The binder covers a mostly helical surface on an HTH hxlR-type domain-containing protein from Acrocarpospora phusangensis. A tryptophan and a valine form a hydrophobic patch, flanked by a glycine-leucine-proline turn and a group of acidic side chains.

Target sequence: MGMKMTRSRAQDPNVCGVTAAIAVIDGKWKTVLLWTLESGPHRPGELRRGLPGLTEKVLTQTLREMEADGLVHREVHDVRPLKTVYSLTSFGRELADALEPLSDWGHRRLEKLTEAQPVS

The starting design, a 94-residue minibinder: SEENRKFLLELLKRVKNEEVRKEVEEIIKGGTEEEVKEGYKVLAHYLLRVLPALGVGFPGVFNPKKAVDERPLDDLEGFTNILLKKVEYKIAKQ

This is the structural model for those sequences.
């Protein structure tokens, strides 16, 4: 439970939207998972093996936090063995889309830093 | 290993660049684990070049060469599949 019950029912009118969005994507892996899941559903094993440096413990905790924030949906298929699939909610997809121009800006900044340092 | 090769062949059906498909098919024709791993490396590096051309940057701080060249086959397979799905998504969105 990341918020008090009264606060989850009434929004703080002074909270900046950028600040609220940053709070939701806080941490290394949330933006990576938004990026990955934007292209469709994935099983946890696919995410763990496919994303460099991601451990099962960190993945599980990160997905739980994203589910609690309404960004991902967890579906369990009743097959053998049990199959869990994660996908973006429509709200999570909106956030993933909103991050693209920010990423573009960041890459342009990195290009400027590279151009300022001559390659030996 | 044979499962990894079959999966790579399925991924190649979804790759629109014929030159890359033919290159990877040639690399893996002998069917060895080393050849299949090399095929995945070639495809992954190609996809990493395509993403910027589609206006897609990597989230966070990755070292793409480490993410491809130094990984065991199953991890590389997973990464390549993630990259291909992302490329397909961006093409379809346009």

The binder's loop after helix 3 lies across target Val32 and Trp35, while its helix 5 runs from target Gly50 and Pro52 toward Glu38, Asp97 and Glu100. All structures and outcomes here are computed, and none has been checked by experiment.

## Design 1: P52E+F62Y

If P52E+F62Y were made, binding would probably be about the same, so the start remains the running best. Binder position 52, in helix 3, makes no lasting target contact as proline or glutamate. Loop residue Phe62 rests against target Trp29, Val32 and Pro52, whereas Tyr62 has no settled partner. The contacts do not explain why that loss is tolerated.

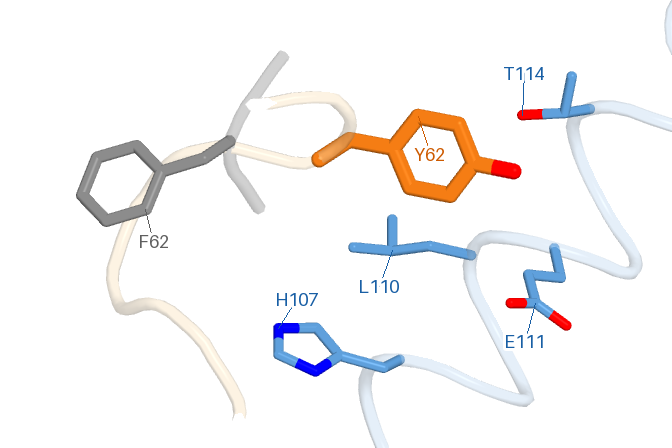
F62Y, with the old binder laid onto the new pose, the old side chain gray, the new one orange, and target His107, Leu110, Glu111 and Thr114 blue. These views use one predicted model apiece and draw its polar contacts as dashes; the description keeps to bonds found in a majority of the models.

## Design 2: Y89R

If Y89R is applied, predicted binding falls sharply. Tyr89, on binder helix 5, lies against target Glu38 and Ser39 and hydrogen-bonds to Arg93. The variant cannot be placed reliably, perhaps because arginine gives up the ring's packing and brings positive charge near target Arg93.

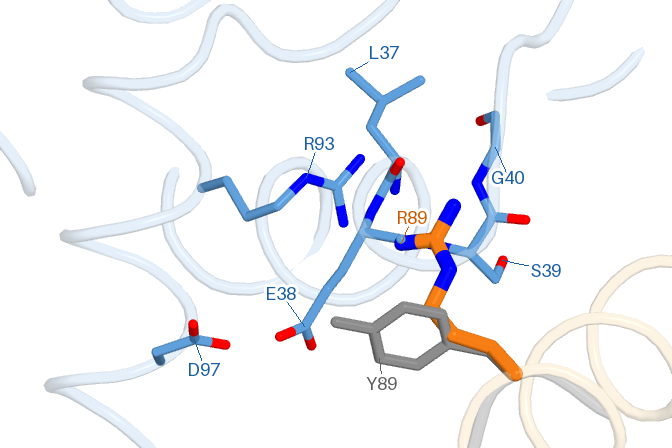
Y89R laid onto the earlier pose, with target Glu38, Ser39 and Arg93.

## Design 3: K85A

In the K85A variant, the binder's modelled hold is weaker. Lys85, on helix 5, only grazes target Ser39, Pro41, His42 and Glu46, and alanine just reaches Ser39. Even light contact may matter when it puts a positive charge near a glutamate.

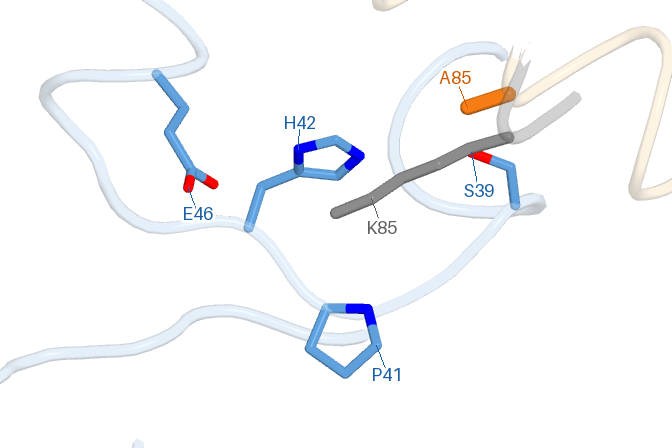
K85A beside target Ser39, Pro41, His42 and Glu46.

## Design 4: R71H+Y89I

Under R71H+Y89I, predicted binding is far worse. The binder's loop residue Arg71 hydrogen-bonds to the backbone of target Arg49 and Gly50 and leans on Pro52. Histidine lacks that reach, and isoleucine lacks the ring and hydroxyl of Tyr89. No dependable complex emerges, and the blame cannot be apportioned.

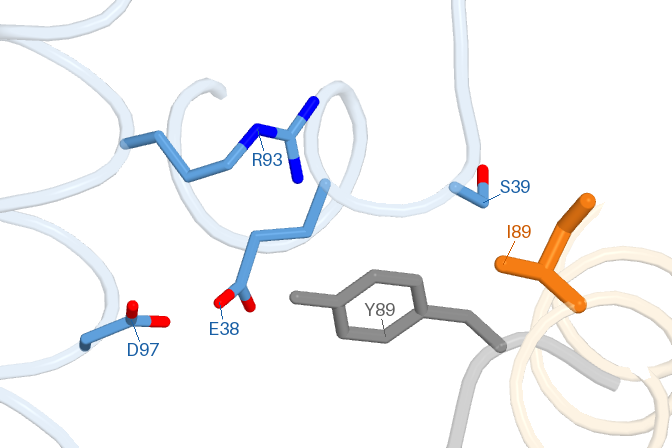
Y89I beside target Glu38, Ser39, Arg93 and Asp97.

## Design 5: G78W

If G78W were made, binding would probably be severely compromised. Gly78, on binder helix 5, brushes target Gly50. With tryptophan the binder's position becomes uncertain, suggesting there is no room for an indole where the chains pass so close.

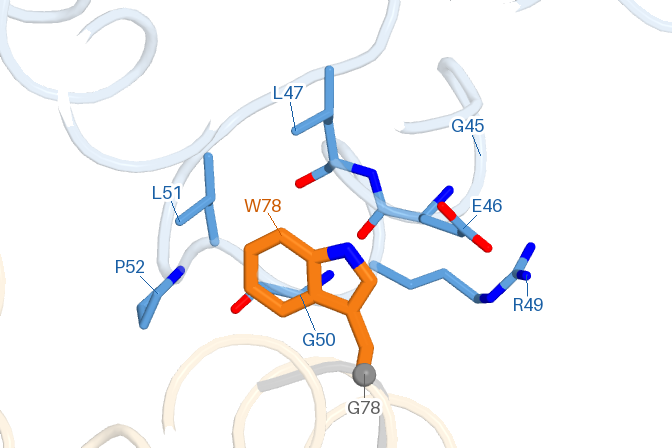
G78W laid onto the earlier pose, with target Glu46, Arg49 and Gly50.

## Design 6: F62R

With F62R applied, binding is expected to go down. Arginine keeps none of the ring's contacts with target Trp29, Val32 and Pro52. Tyrosine lost them too in design 1 without a net penalty, so the binder's loop may simply prefer an aromatic residue, though P52E clouds that comparison.

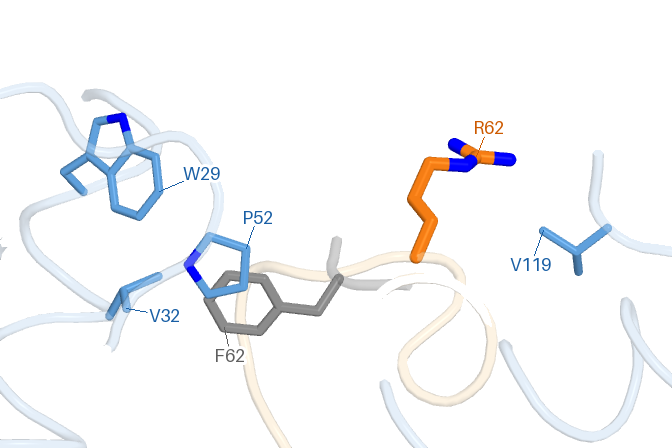
F62R with target Trp29, Val32 and Pro52.

## Design 7: L83Y

In the L83Y variant, the predicted hold is weaker. Leu83, on helix 5, hardly reaches target Trp35, and tyrosine packs against it properly. However, binder Leu51 and Gly57 lose their contacts with Trp35, and binder Phe79 leaves target Pro52. The larger ring appears to displace its neighbours.

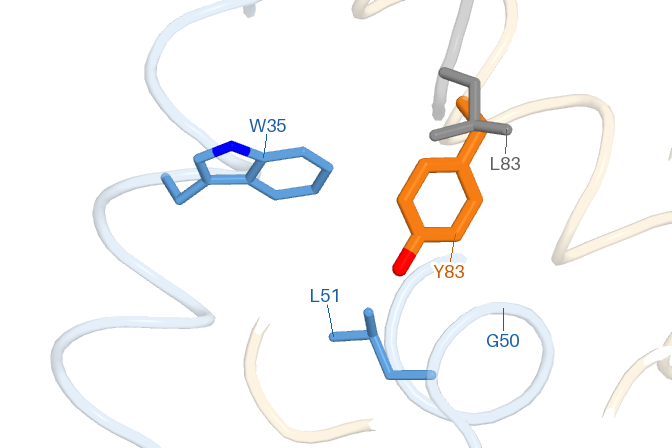
L83Y with target Trp35, Gly50 and Leu51.

## Design 8: I82V

Under I82V, computed binding is worse. Ile82, on helix 5, fits against target Thr36, Gly50 and Leu51. Valine, one carbon smaller, no longer reaches that leucine and probably leaves a gap in the hydrophobic packing.

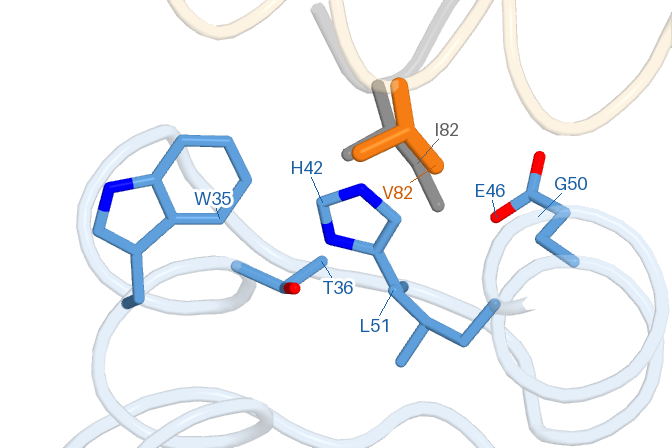
I82V among target Thr36, Gly50 and Leu51.

## Design 9: G57S

If G57S were made, binding would probably improve, and this design becomes the running best. Serine keeps the backbone hydrogen bond from this loop position to target Trp35. Binder Phe62 now meets that tryptophan, while binder Leu51 withdraws. Serine is less flexible than glycine and may steady the loop, since it gains no target contact itself.

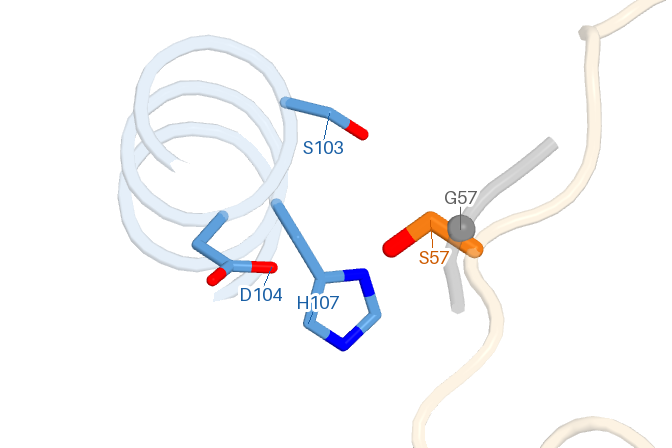
G57S with target Ser103, Asp104 and His107.

## Design 10: F79S

If F79S is applied to the running best, now carrying G57S, predicted binding drops steeply. Phe79, on helix 5, covers target Gly50 and Pro52. A small polar serine presumably cannot replace that broad nonpolar face, and the variant finds no convincing placement.

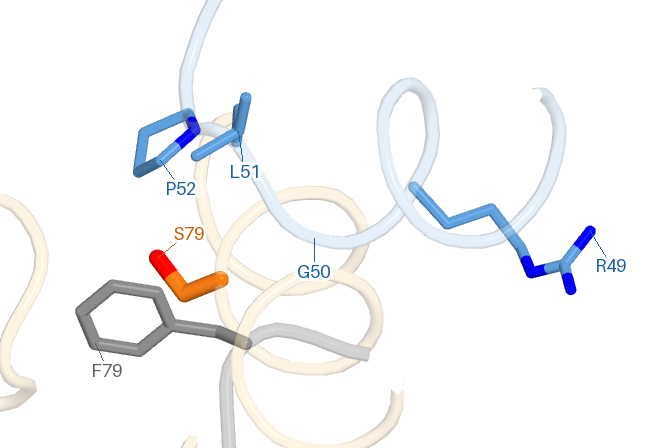
F79S laid onto the earlier pose, with target Gly50, Leu51 and Pro52.

## Design 11: A67Q+Y89R

In the A67Q+Y89R variant, the modelled hold is much weaker. Ala67, on binder helix 4, sits against target Pro52, and binder Tyr89 against target Glu38 and Ser39. The new complex is too uncertain to read. Y89R was very damaging alone in design 2 and may suffice here, leaving glutamine's effect unknown.

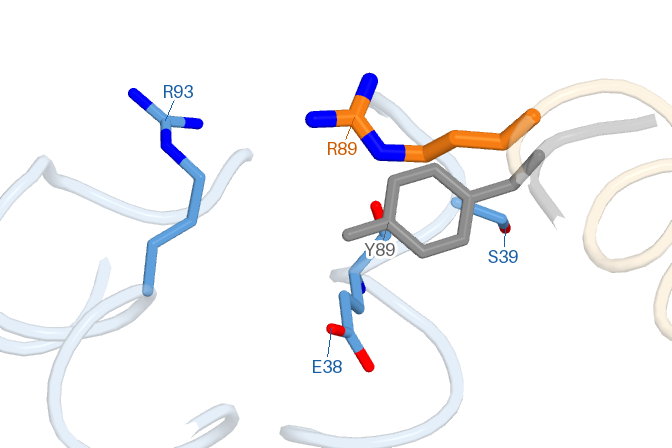
Y89R beside target Glu38, Ser39 and Arg93.

## Design 12: F62P

Under F62P, binding is predicted to be worse. In the running best, Phe62 touches target Trp35, Leu51 and Pro52, while proline holds none of them. Binder Val61 also leaves target Lys28, and binder Arg71 loses its hydrogen bond to target Gly50. Proline's constrained backbone may distort the loop.

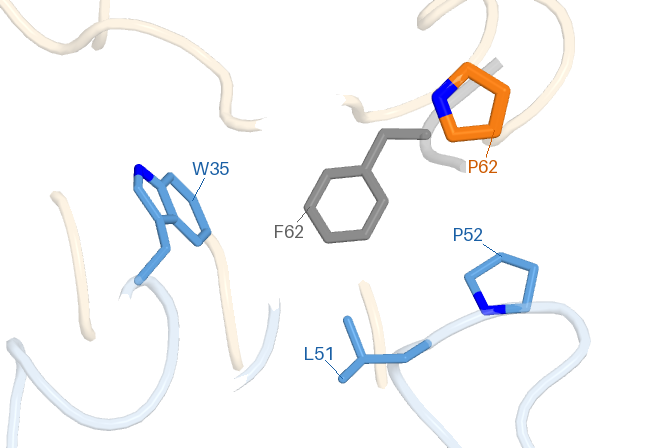
F62P with target Trp35, Leu51 and Pro52.

## Design 13: P59K

If P59K were made, binding would probably suffer badly. Loop residue Pro59 nestles against target Val32 and Trp35, whereas lysine turns to Ser103. Binder Ile82 picks up target Trp35, but binder Val61 loses target Trp29. A flexible, charged side chain seems a poor replacement for a compact ring on this hydrophobic patch.

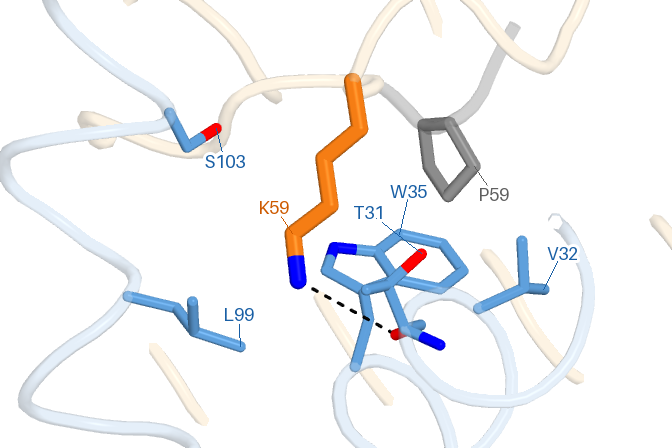
P59K with target Val32, Trp35 and Ser103.

## Design 14: V61A

With V61A applied, computed binding goes down. Val61, in the binder's loop, contacts target Lys28, Trp29 and Val32, and alanine retains only Lys28. Binder Phe58 gains contact with target Trp35, apparently too little to offset the lost nonpolar surface.

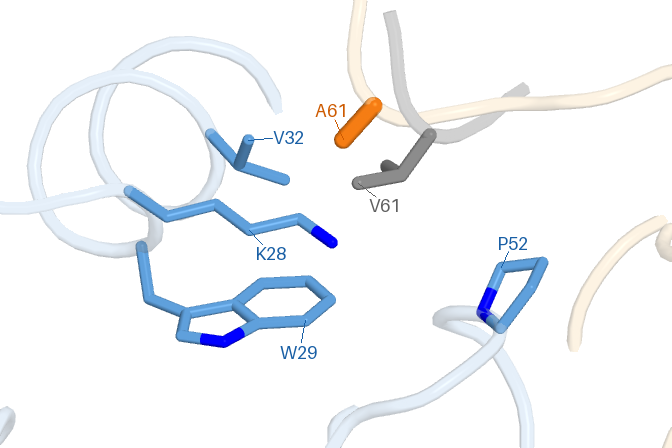
V61A with target Lys28, Trp29 and Val32.

## Design 15: R71Y

In the R71Y variant, the predicted hold is weaker. Tyrosine stays against target Pro52 but forfeits arginine's hydrogen bonds to the Arg49 and Gly50 backbone. Binder Phe62 slips off target Trp35 and Pro52, and binder Ala67 off Pro52, while binder Phe58 and Asp75 gain Trp35 and Pro52 respectively. Those hydrogen bonds may keep this region in register.

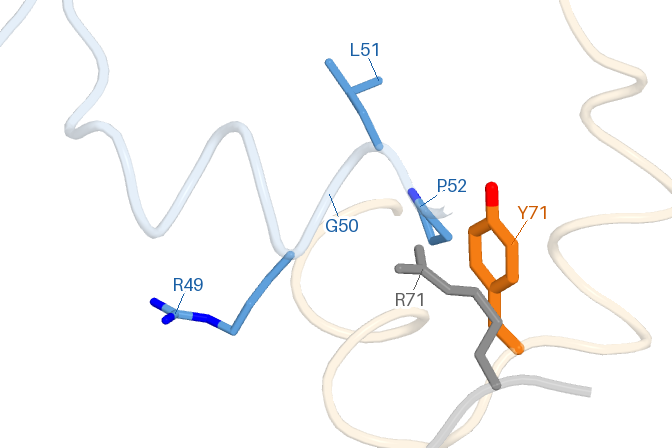
R71Y beside target Arg49, Gly50 and Pro52.

## Design 16: K86Y

Under K86Y, modelled binding is far worse. Lys86, on helix 5, lies along target Trp35, hydrogen-bonds to its backbone and forms a salt bridge with Glu38. Tyrosine has neither the charge nor the slender shape, which likely explains why no reliable arrangement is found.

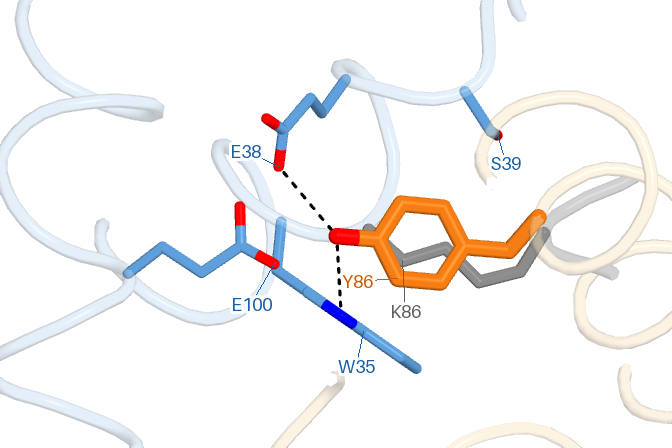
K86Y laid onto the earlier pose, with target Trp35 and Glu38.

## Design 17: V61W

If V61W were made, binding would probably be compromised. Tryptophan meets target Lys28, Trp29 and Val32 just as valine does, but binder Phe62 loses target Trp35, and binder Arg71 its hydrogen bond to target Gly50. The extra bulk may shift the loop, so with alanine also worse, an intermediate size seems preferable.

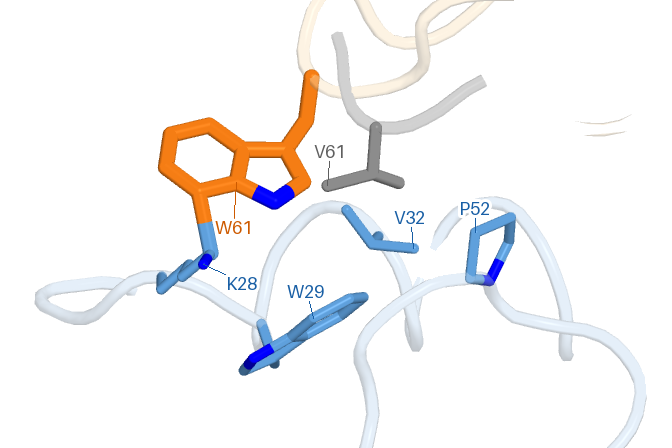
V61W with target Lys28, Trp29 and Val32.

## Design 18: F7R+V56T

If F7R+V56T is applied, predicted binding goes up, making this the running best. Binder position 7, on helix 1, has no lasting target contact either way. In the loop, Val56 packs against target Trp35, and the similarly shaped Thr56 hydrogen-bonds to it. Binder Leu51 and Phe58 close on Trp35, and Phe58 also reaches target Leu51. Meanwhile binder Val61 releases target Trp29 and Val32, and binder Phe62 leaves Trp35. The new hydrogen bond is a plausible contributor, but neither substitution is tested alone.

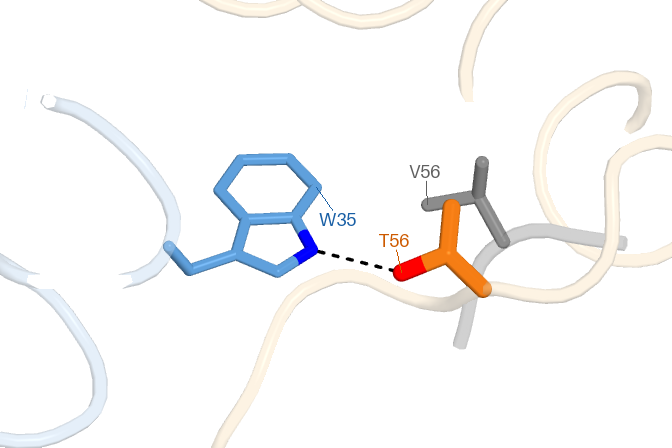
V56T beside target Trp35.

## What the target wants

The overall best is design 18, which carries F7R+V56T+G57S and is predicted to bind far better than the start, with a confidently modelled interface.

Final sequence: SEENRKRLLELLKRVKNEEVRKEVEEIIKGGTEEEVKEGYKVLAHYLLRVLPALGTSFPGVFNPKKAVDERPLDDLEGFTNILLKKVEYKIAKQ

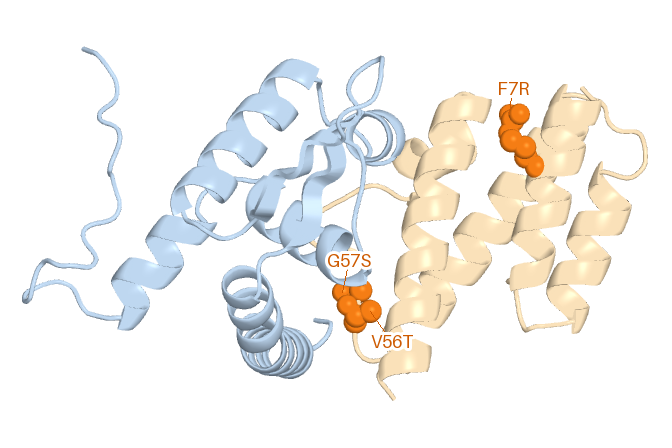
The whole final complex, with the target pale blue, the binder pale orange and the side chains that differ from the start as orange spheres.

The predictions favor a binder that wraps target Trp35 with both packing and hydrogen bonds. Binder Leu51, Phe58 and the compact Pro59 supply nonpolar surface, while the small Thr56 and the backbone of Ser57 supply hydrogen bonds. At the target's Gly50 to Pro52 turn, they favor an aromatic Phe79, the full length of Ile82, and Arg71 reaching the target backbone.

Further along binder helix 5, they favor Tyr89 and a set of lysines. In the final model, Lys85 hydrogen-bonds to the backbone of target Pro41, and Lys86 links target Trp35 and Glu38. Binder Lys90 and Lys93, though never varied, form salt bridges with the acidic patch.

The predictions disfavor added bulk at binder positions 61, 78 and 83, trimming at 61, 79, 82 and 85, positive charge at 59, 62 and 89, proline at 62, and tyrosine in place of Arg71 or Lys86. A new contact is best weighed against what its neighbours lose.